A binder at this site has to cover a greasy patch of helix while also accommodating the polar and positively charged side chains around it. The target is a UPF0033 domain-containing protein from Chloroflexota, and the binder is a nanobody (VHH). Structures and outcomes alike are computed here, so every verdict rests on a predicted interface and none on a measured affinity.

Target sequence: MDRRQSDRTYQLIGCPDFLSHRKGIPMALKQLDVRGEICPYPMMKTVQALKKLSPADQGLEVITDHAPALETIPTQAARLGYQATIEETGSPEWRITLTRS

Starting nanobody: QVQLVESGGGLVQAGGSLRLSCTASGRTSSIADMAWFRQAPGKERDRVSAIIWSVGETWYHDSVKGRFTISRDNAKNTVYLQMNSLKPEDTAVYYCAAADMFIAETESEFDYWGQGTQVTVSS

Here is the predicted structure of the unmutated complex.
Amino acid sequence: MDRRQSDRTYQLIGCPDFLSHRKGIPMALKQLDVRGEICPYPMMKTVQALKKLSPADQGLEVITDHAPALETIPTQAARLGYQATIEETGSPEWRITLTRS
Amino acid sequence: QVQLVESGGGLVQAGGSLRLSCTASGRTSSIADMAWFRQAPGKERDRVSAIIWSVGETWYHDSVKGRFTISRDNAKNTVYLQMNSLKPEDTAVYYCAAADMFIAETESEFDYWGQGTQVTVSS
Repeated sequence: MDRRQSDRTYQLIGCPDFLSHRKGIPMALKQLDVRGEICPYPMMKTVQALKKLSPADQGLEVITDHAPALETIPTQAARLGYQATIEETGSPEWRITLTRS
Repeated sequence: QVQLVESGGGLVQAGGSLRLSCTASGRTSSIADMAWFRQAPGKERDRVSAIIWSVGETWYHDSVKGRFTISRDNAKNTVYLQMNSLKPEDTAVYYCAAADMFIAETESEFDYWGQGTQVTVSS
């Protein structure tokens, strides 16, 4: 089952809201904490981190407190071959887990 | 969709300068990155320089660093490549490219392409 939240690609430019981890991640998942970051940095840093993963890395866990990232990060990650699952971990705080498709 | 139109190519003596322009039109609000690529005869198309549209961060291939400068004019939806101290090895067709994706690097990651403009540097 696919949990796509949005198909609105126009949100990838300039993120509308201008314009957030602990543990529990398998050793093959790298962690990226972007809480407190605003558009475009959560998405930009996520893409950068995904491109730096080694073949041994299974994916990336992204911690964000920025709700627009829930649409933009999965969309960008999918272009790089990663699928996304999203868990709410606080209010407002989410864990976006990006794993190789 | 986005259309890209390059201009500013031509013939120049080694050591000279040229300024390329690329104007974007259409649904340009989707653009995250823009870049210049070049392709010399018999070679693959290589990325020369790039700019992240919203923050203005730039990247340069080592072979052009210090000689080429990428810049953007937001009011005109135009990207420039100022090429100084040109060498015969810079001879190529130069292409403007744009991506809906951040940190686009490979040719396949760029969604929109211009027609290309010839730059010829004579010795």

Numbering runs sequentially along each chain, with no antibody scheme. The target offers hydrophobic M43, M44, V47 and L80, polar Q76, and basic K51 and R79, all in helices, plus P40 in a loop.

The nanobody starts out binding mainly through CDR3 in the model. Its M101, F102 and I103 lie against the target's helices, E105 and E109 form salt bridges with the target's K51, and D111 forms one with the target's R79. Each mutant is made from the parent sequence, meaning the best design up to that point, and is compared with it.

Of the parent sequence and the F102→V mutant, the better predicted binder is the parent. In CDR3, F102 lays its ring against the target's P40, M43 and M44, while its backbone hydrogen-bonds to the target's Q76. The mutant cannot be placed on the target with confidence. Valine may leave space that its current neighbors do not fill.

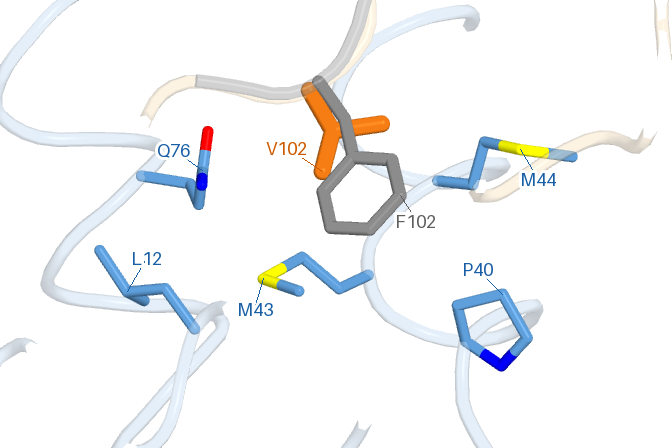
F102→V, with the mutant laid onto the earlier pose near the target's P40, M43, M44 and Q76; the old side chain is gray, the new one orange and the target's residues blue. Each close-up shows one of several predicted models, with close polar atoms joined by dashes; only those that persist from model to model count as bonds in the text.

I'd call D100→M neutral for predicted binding, so the parent sequence stays. This CDR3 position hydrogen-bonds to the target's Q76 through its backbone, which methionine does as well as aspartate. Elsewhere, the binder's E109 loses a backbone hydrogen bond to the target's R79, at no evident net cost.

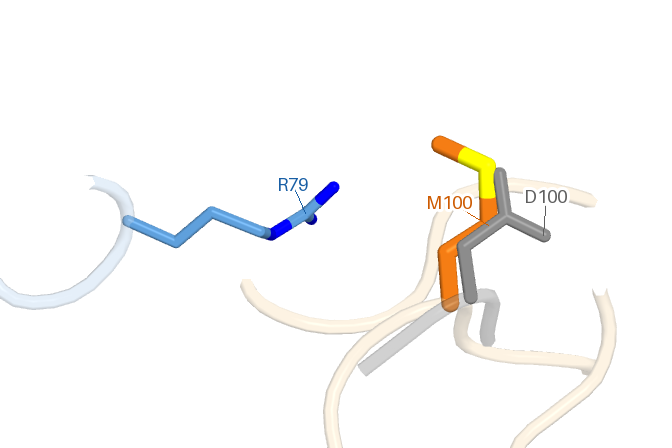
D100→M beside the target's R79.

I31→N/F102→I/I103→F seems to hurt predicted binding badly and is dropped. I31, in CDR1, has no lasting contact with the target. F102 covers the target's methionine patch, and I103 touches the target's V47 and K51, with a backbone hydrogen bond to the lysine. Moving the aromatic ring one position along may spoil the fit of CDR3, but there is no reliable pose and no edit can be singled out.

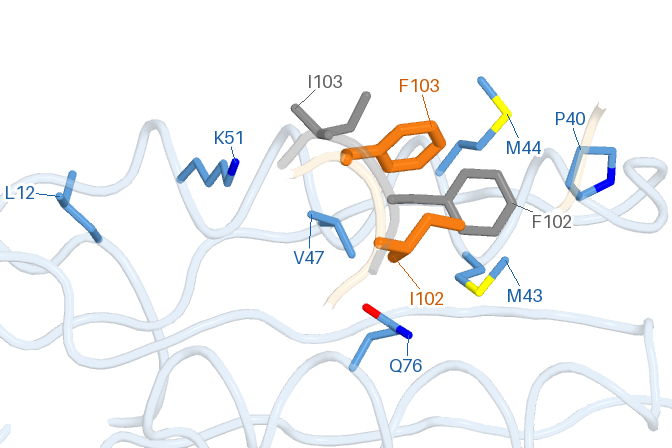
F102→I and I103→F near the target's P40, M43, M44, V47, K51 and Q76.

Between M101→G and the parent sequence, the parent is predicted to bind far better. M101, in CDR3, rests against the target's Q76, R79 and L80, and the glycine mutant has no dependable docked position. Glycine removes the hydrophobic side chain and makes the backbone more flexible, and either change could unsettle the loop.

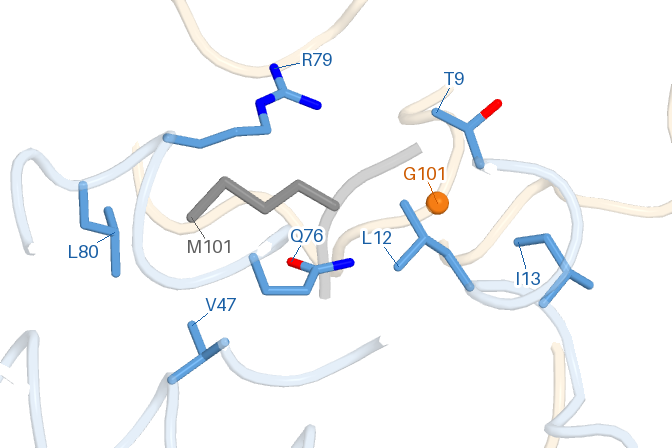
M101→G, with the mutant laid onto the earlier pose near the target's V47, Q76, R79 and L80.

S29→G counts as neutral for modelled binding and is not kept. Neither residue at this CDR1 position makes a persistent contact with the target, so the serine hydroxyl apparently has little to contribute.

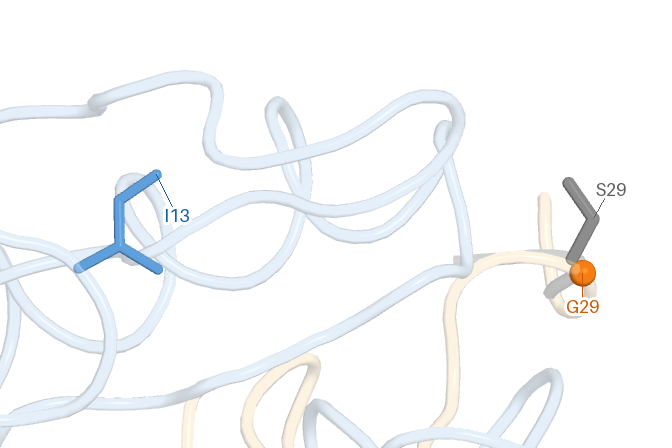
S29→G near the target's I13.

D100→M/M101→L/F102→V seems to help predicted binding, and this mutant becomes the parent sequence. M100 keeps the backbone hydrogen bond to the target's Q76 and now leans on the target's R79. L101 holds the target's R79 and L80, and trades Q76 for V47. V102 gives up the target's P40, retains M43, M44 and the backbone bond, and gains packing against V47 and Q76. The binder's I103 loses the target's V47, and E109 loses its backbone bond to the target's R79.

On their own, D100→M is neutral and F102→V is unfavorable, so the same valine fares differently with different neighbors. Leucine and valine may fit around the target's V47 as a pair, although M101→L is not tested alone and cannot take the credit.

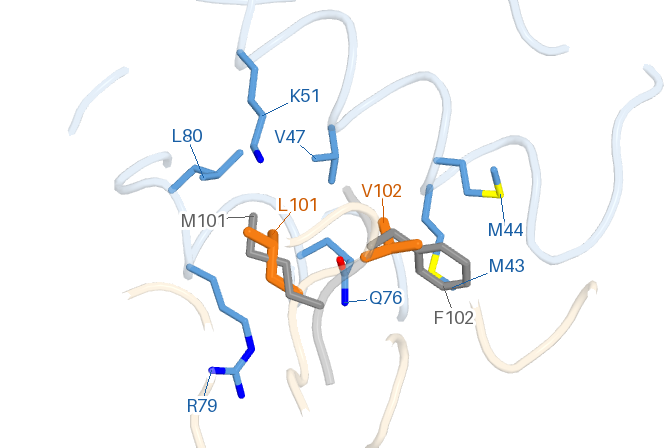
M101→L and F102→V among the target's M43, M44, V47, Q76, R79 and L80.

Of the parent sequence and the M100→A mutant, neither is the better predicted binder, and M100 stays. Alanine keeps both the backbone hydrogen bond to the target's Q76 and the contact with the target's R79. The long methionine side chain therefore seems to add little.

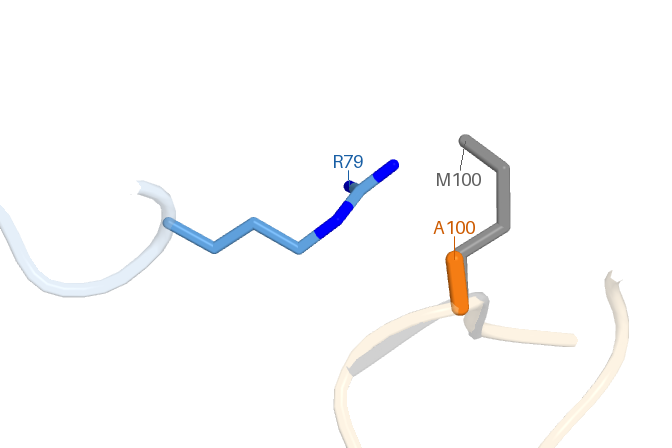
M100→A beside the target's R79, with the old binder laid onto the new pose.

I'd call E57→T/E109→D/D111→E a heavy loser for predicted binding, and it is set aside. E57, in CDR2, only grazes the target's M44, whereas E109 and D111 in CDR3 pair with the target's K51 and R79, respectively. The mutant yields no trustworthy pose. Both CDR3 edits preserve charge but alter reach by one methylene, which could misalign the salt bridges, though a part for E57→T cannot be excluded.

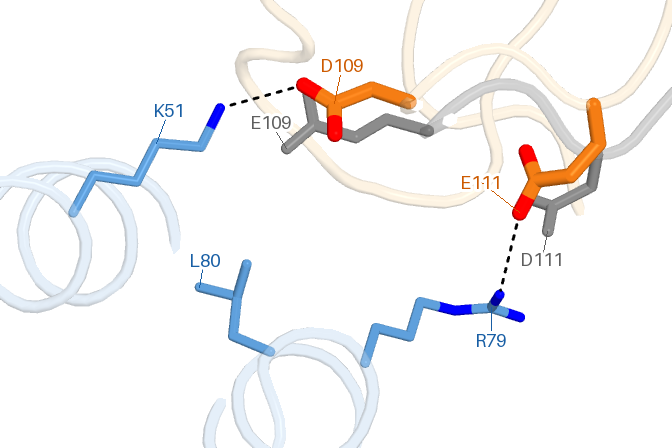
E109→D and D111→E near the target's K51, R79 and L80.

S54→D seems not to matter for predicted binding, leaving the parent sequence unchanged. S54, in CDR2, just brushes the target's P40, and aspartate makes no consistent contact at all. Proline offers a carboxylate nothing to pair with, and there is little contact to lose.

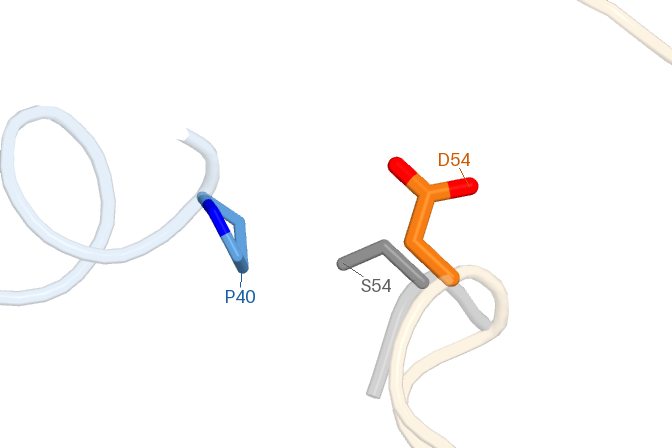
S54→D near the target's P40.

Of the parent sequence and the S54→A mutant, the better predicted binder is the mutant, which takes over as parent. The serine's glancing touch on the target's P40 becomes a proper packing contact. A methyl group plausibly suits the nonpolar proline ring better than a hydroxyl or carboxylate, both of which prefer to stay hydrated.

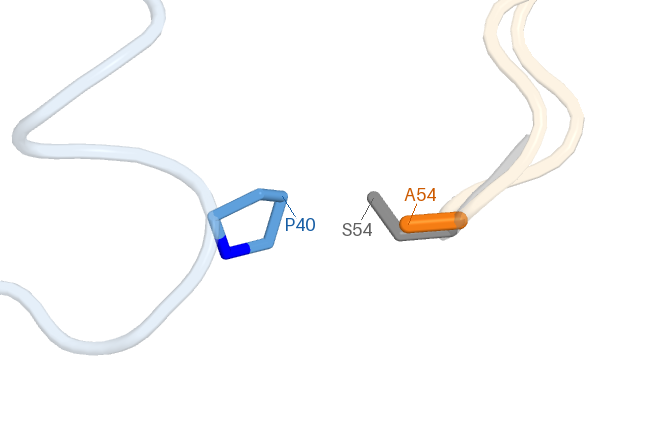
S54→A near the target's P40.

D111→L comes out a heavy loser for modelled binding and is discarded. The salt bridge from D111 to the target's R79 disappears, and leucine finds no stable contact in its place. Because this is a single edit, it is good evidence that the charge pair matters.

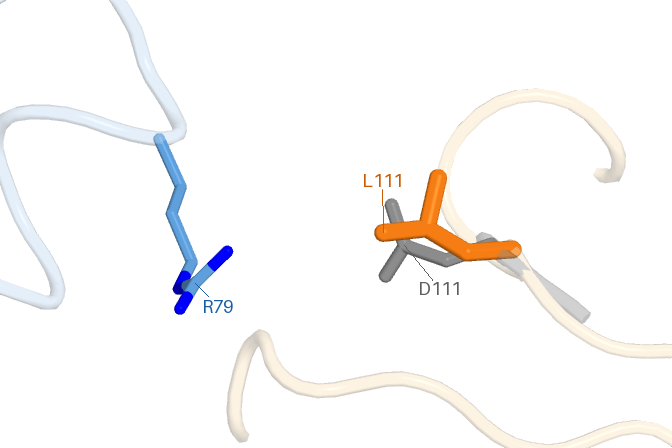
D111→L beside the target's R79.

V55→I/M100→D/V102→F seems to hurt predicted binding a great deal, so the parent sequence stands. In CDR2, I55 keeps the valine's contacts with the target's P40 and Y41 and adds M44. D100 retains its backbone hydrogen bond but no longer rests against the target's R79. F102 regains the target's P40 and loses packing against V47 and Q76, while the binder's I103 recovers the target's V47. Two of these edits restore starting residues, so the loss may reflect undoing the CDR3 fit around L101, but V55→I could also be responsible.

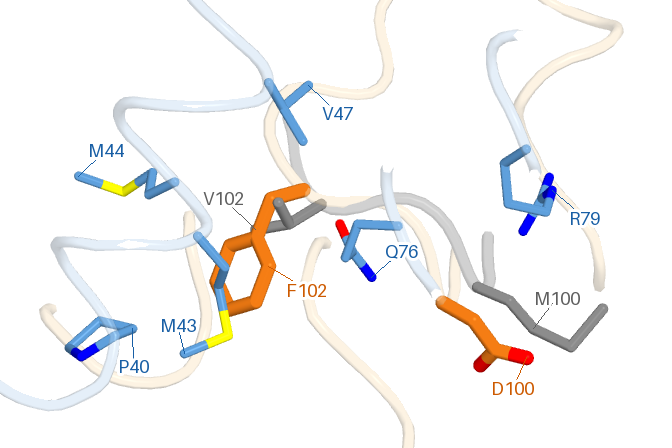
M100→D and V102→F near the target's P40, M43, M44, V47, Q76 and R79.

Between S108→E and the parent sequence, the prediction favors neither, and serine stays. Although this position is in CDR3, neither residue engages the target. An extra negative charge apparently brings nothing without a partner in reach.

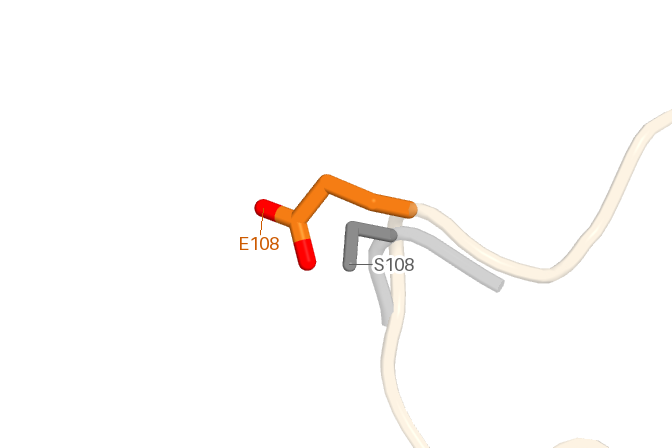
S108→E, with no target residue close enough to be drawn.

I'd call L101→H a heavy loser for predicted binding, and leucine is retained. L101 sits among the target's V47, R79 and L80, whereas the histidine mutant cannot be docked reliably. A flat, polar imidazole is probably a poor match for a spot lined by aliphatic groups, with an arginine alongside.

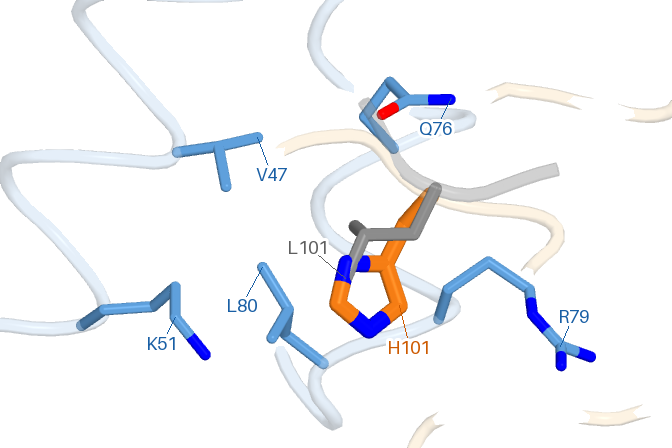
L101→H among the target's V47, K51, Q76, R79 and L80.

V102→I seems to help predicted binding and is carried into the parent sequence. Isoleucine touches the same target residues as valine, namely M43, M44, V47 and Q76, and keeps the backbone hydrogen bond to Q76. The contacts alone do not explain the gain, though the extra carbon may fill the space more snugly. Isoleucine also appears here in the rejected I31→N/F102→I/I103→F mutant, but with different neighbors, including M101.

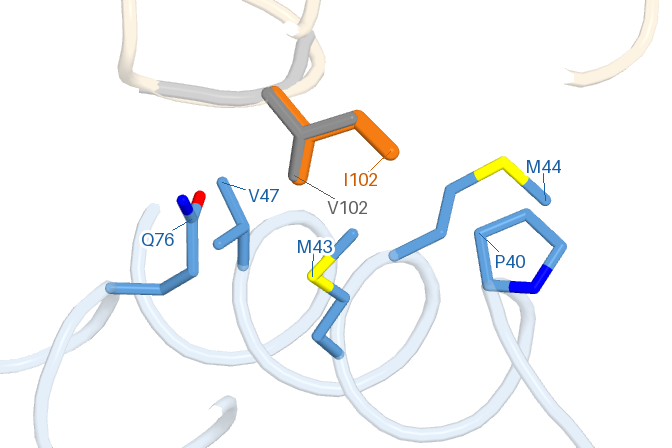
V102→I among the target's P40, M43, M44, V47 and Q76.

Of the parent sequence and the I52→W/L101→Q/E105→D mutant, the better predicted binder by far is the parent. In the parent, I52 in CDR2 scarcely reaches the target's M44, L101 occupies its hydrophobic spot, and E105 pairs with the target's K51. No convincing pose emerges for the mutant. A polar amide at 101 is suspect in light of the histidine result, but the bulky tryptophan or the shortened acid could be to blame too.

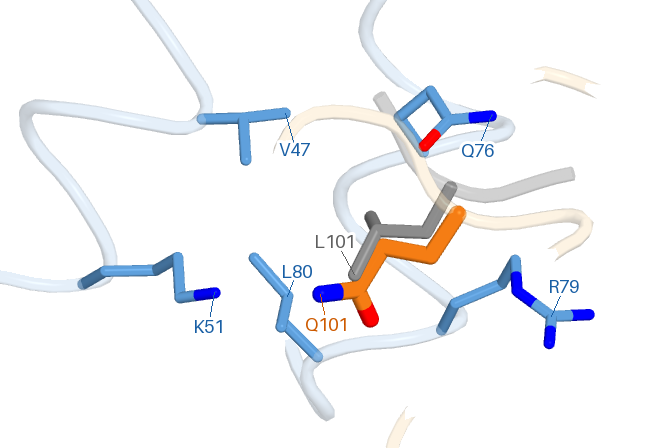
L101→Q among the target's V47, K51, Q76, R79 and L80.

L101→I rates as a heavy loser for computed binding and is not adopted. Isoleucine still touches the target's R79 and L80 but loses V47. The two side chains are isomers of similar hydrophobicity, which points to shape. Leucine branches one carbon farther from the backbone, and that may be what lets it reach the target's V47.

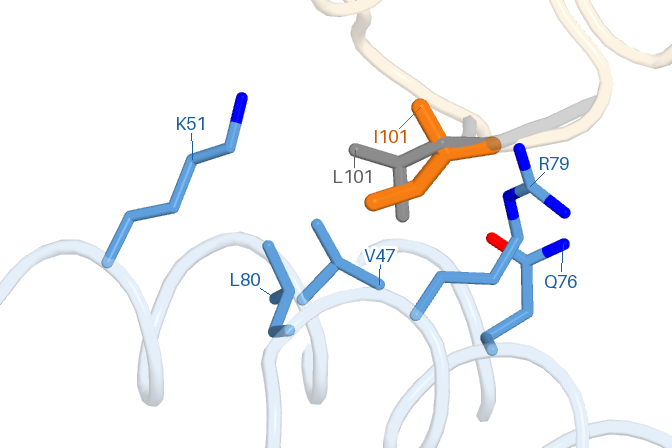
L101→I among the target's V47, K51, Q76, R79 and L80.

V55→P seems to hurt predicted binding, so valine stays. V55 spans the target's P40 and Y41, while proline keeps only P40. Losing the tyrosine contact is a likely cause, and proline's constrained backbone may also reshape CDR2.

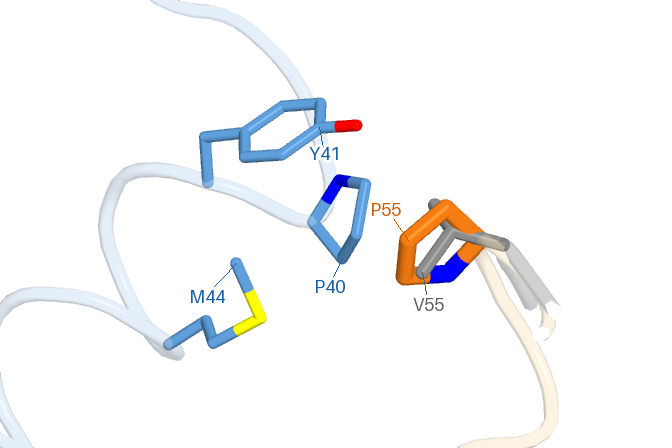
V55→P near the target's P40, Y41 and M44.

The best design overall carries S54→A/D100→M/M101→L/F102→I relative to the start. It is predicted to bind far better than the starting nanobody, and its interface is modelled with confidence.

Final nanobody: QVQLVESGGGLVQAGGSLRLSCTASGRTSSIADMAWFRQAPGKERDRVSAIIWAVGETWYHDSVKGRFTISRDNAKNTVYLQMNSLKPEDTAVYYCAAAMLIIAETESEFDYWGQGTQVTVSS

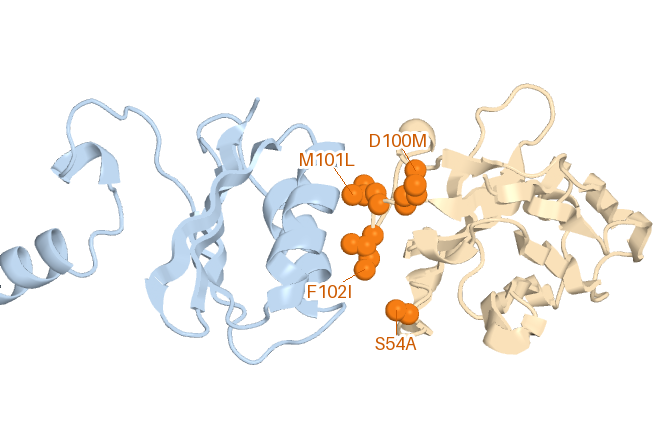
The whole final complex, with the target pale blue, the binder pale orange and the side chains that differ from the start as orange spheres.

The predictions favor a closely fitted aliphatic core in CDR3. That means leucine at binder position 101, against the target's V47, R79 and L80, and isoleucine at 102, against the target's M43, M44, V47 and Q76. These positions are best chosen together, since the outcome at 102 depends on its neighbors. The binder's I103 extends the core to the target's M44 and Q48. Backbone hydrogen bonds run from binder positions 100 and 102 to the target's Q76 and from 103 to the target's K51, and alanine serves about as well as methionine at 100.

Around that core, the predictions favor keeping the binder's acids at their present lengths, with E105 and E109 facing the target's K51 and D111 facing the target's R79. The evidence is firmest for the charge at 111, as the length changes come only in combined edits. In CDR2 they favor small nonpolar residues, with A54 on the target's P40 and V55 across the target's P40 and Y41. Edits at binder positions 29 and 108, which make no lasting target contact, bring no predicted gain. The things to avoid are glycine, polar residues or isoleucine at 101, a hydrophobic replacement for D111, and proline at 55.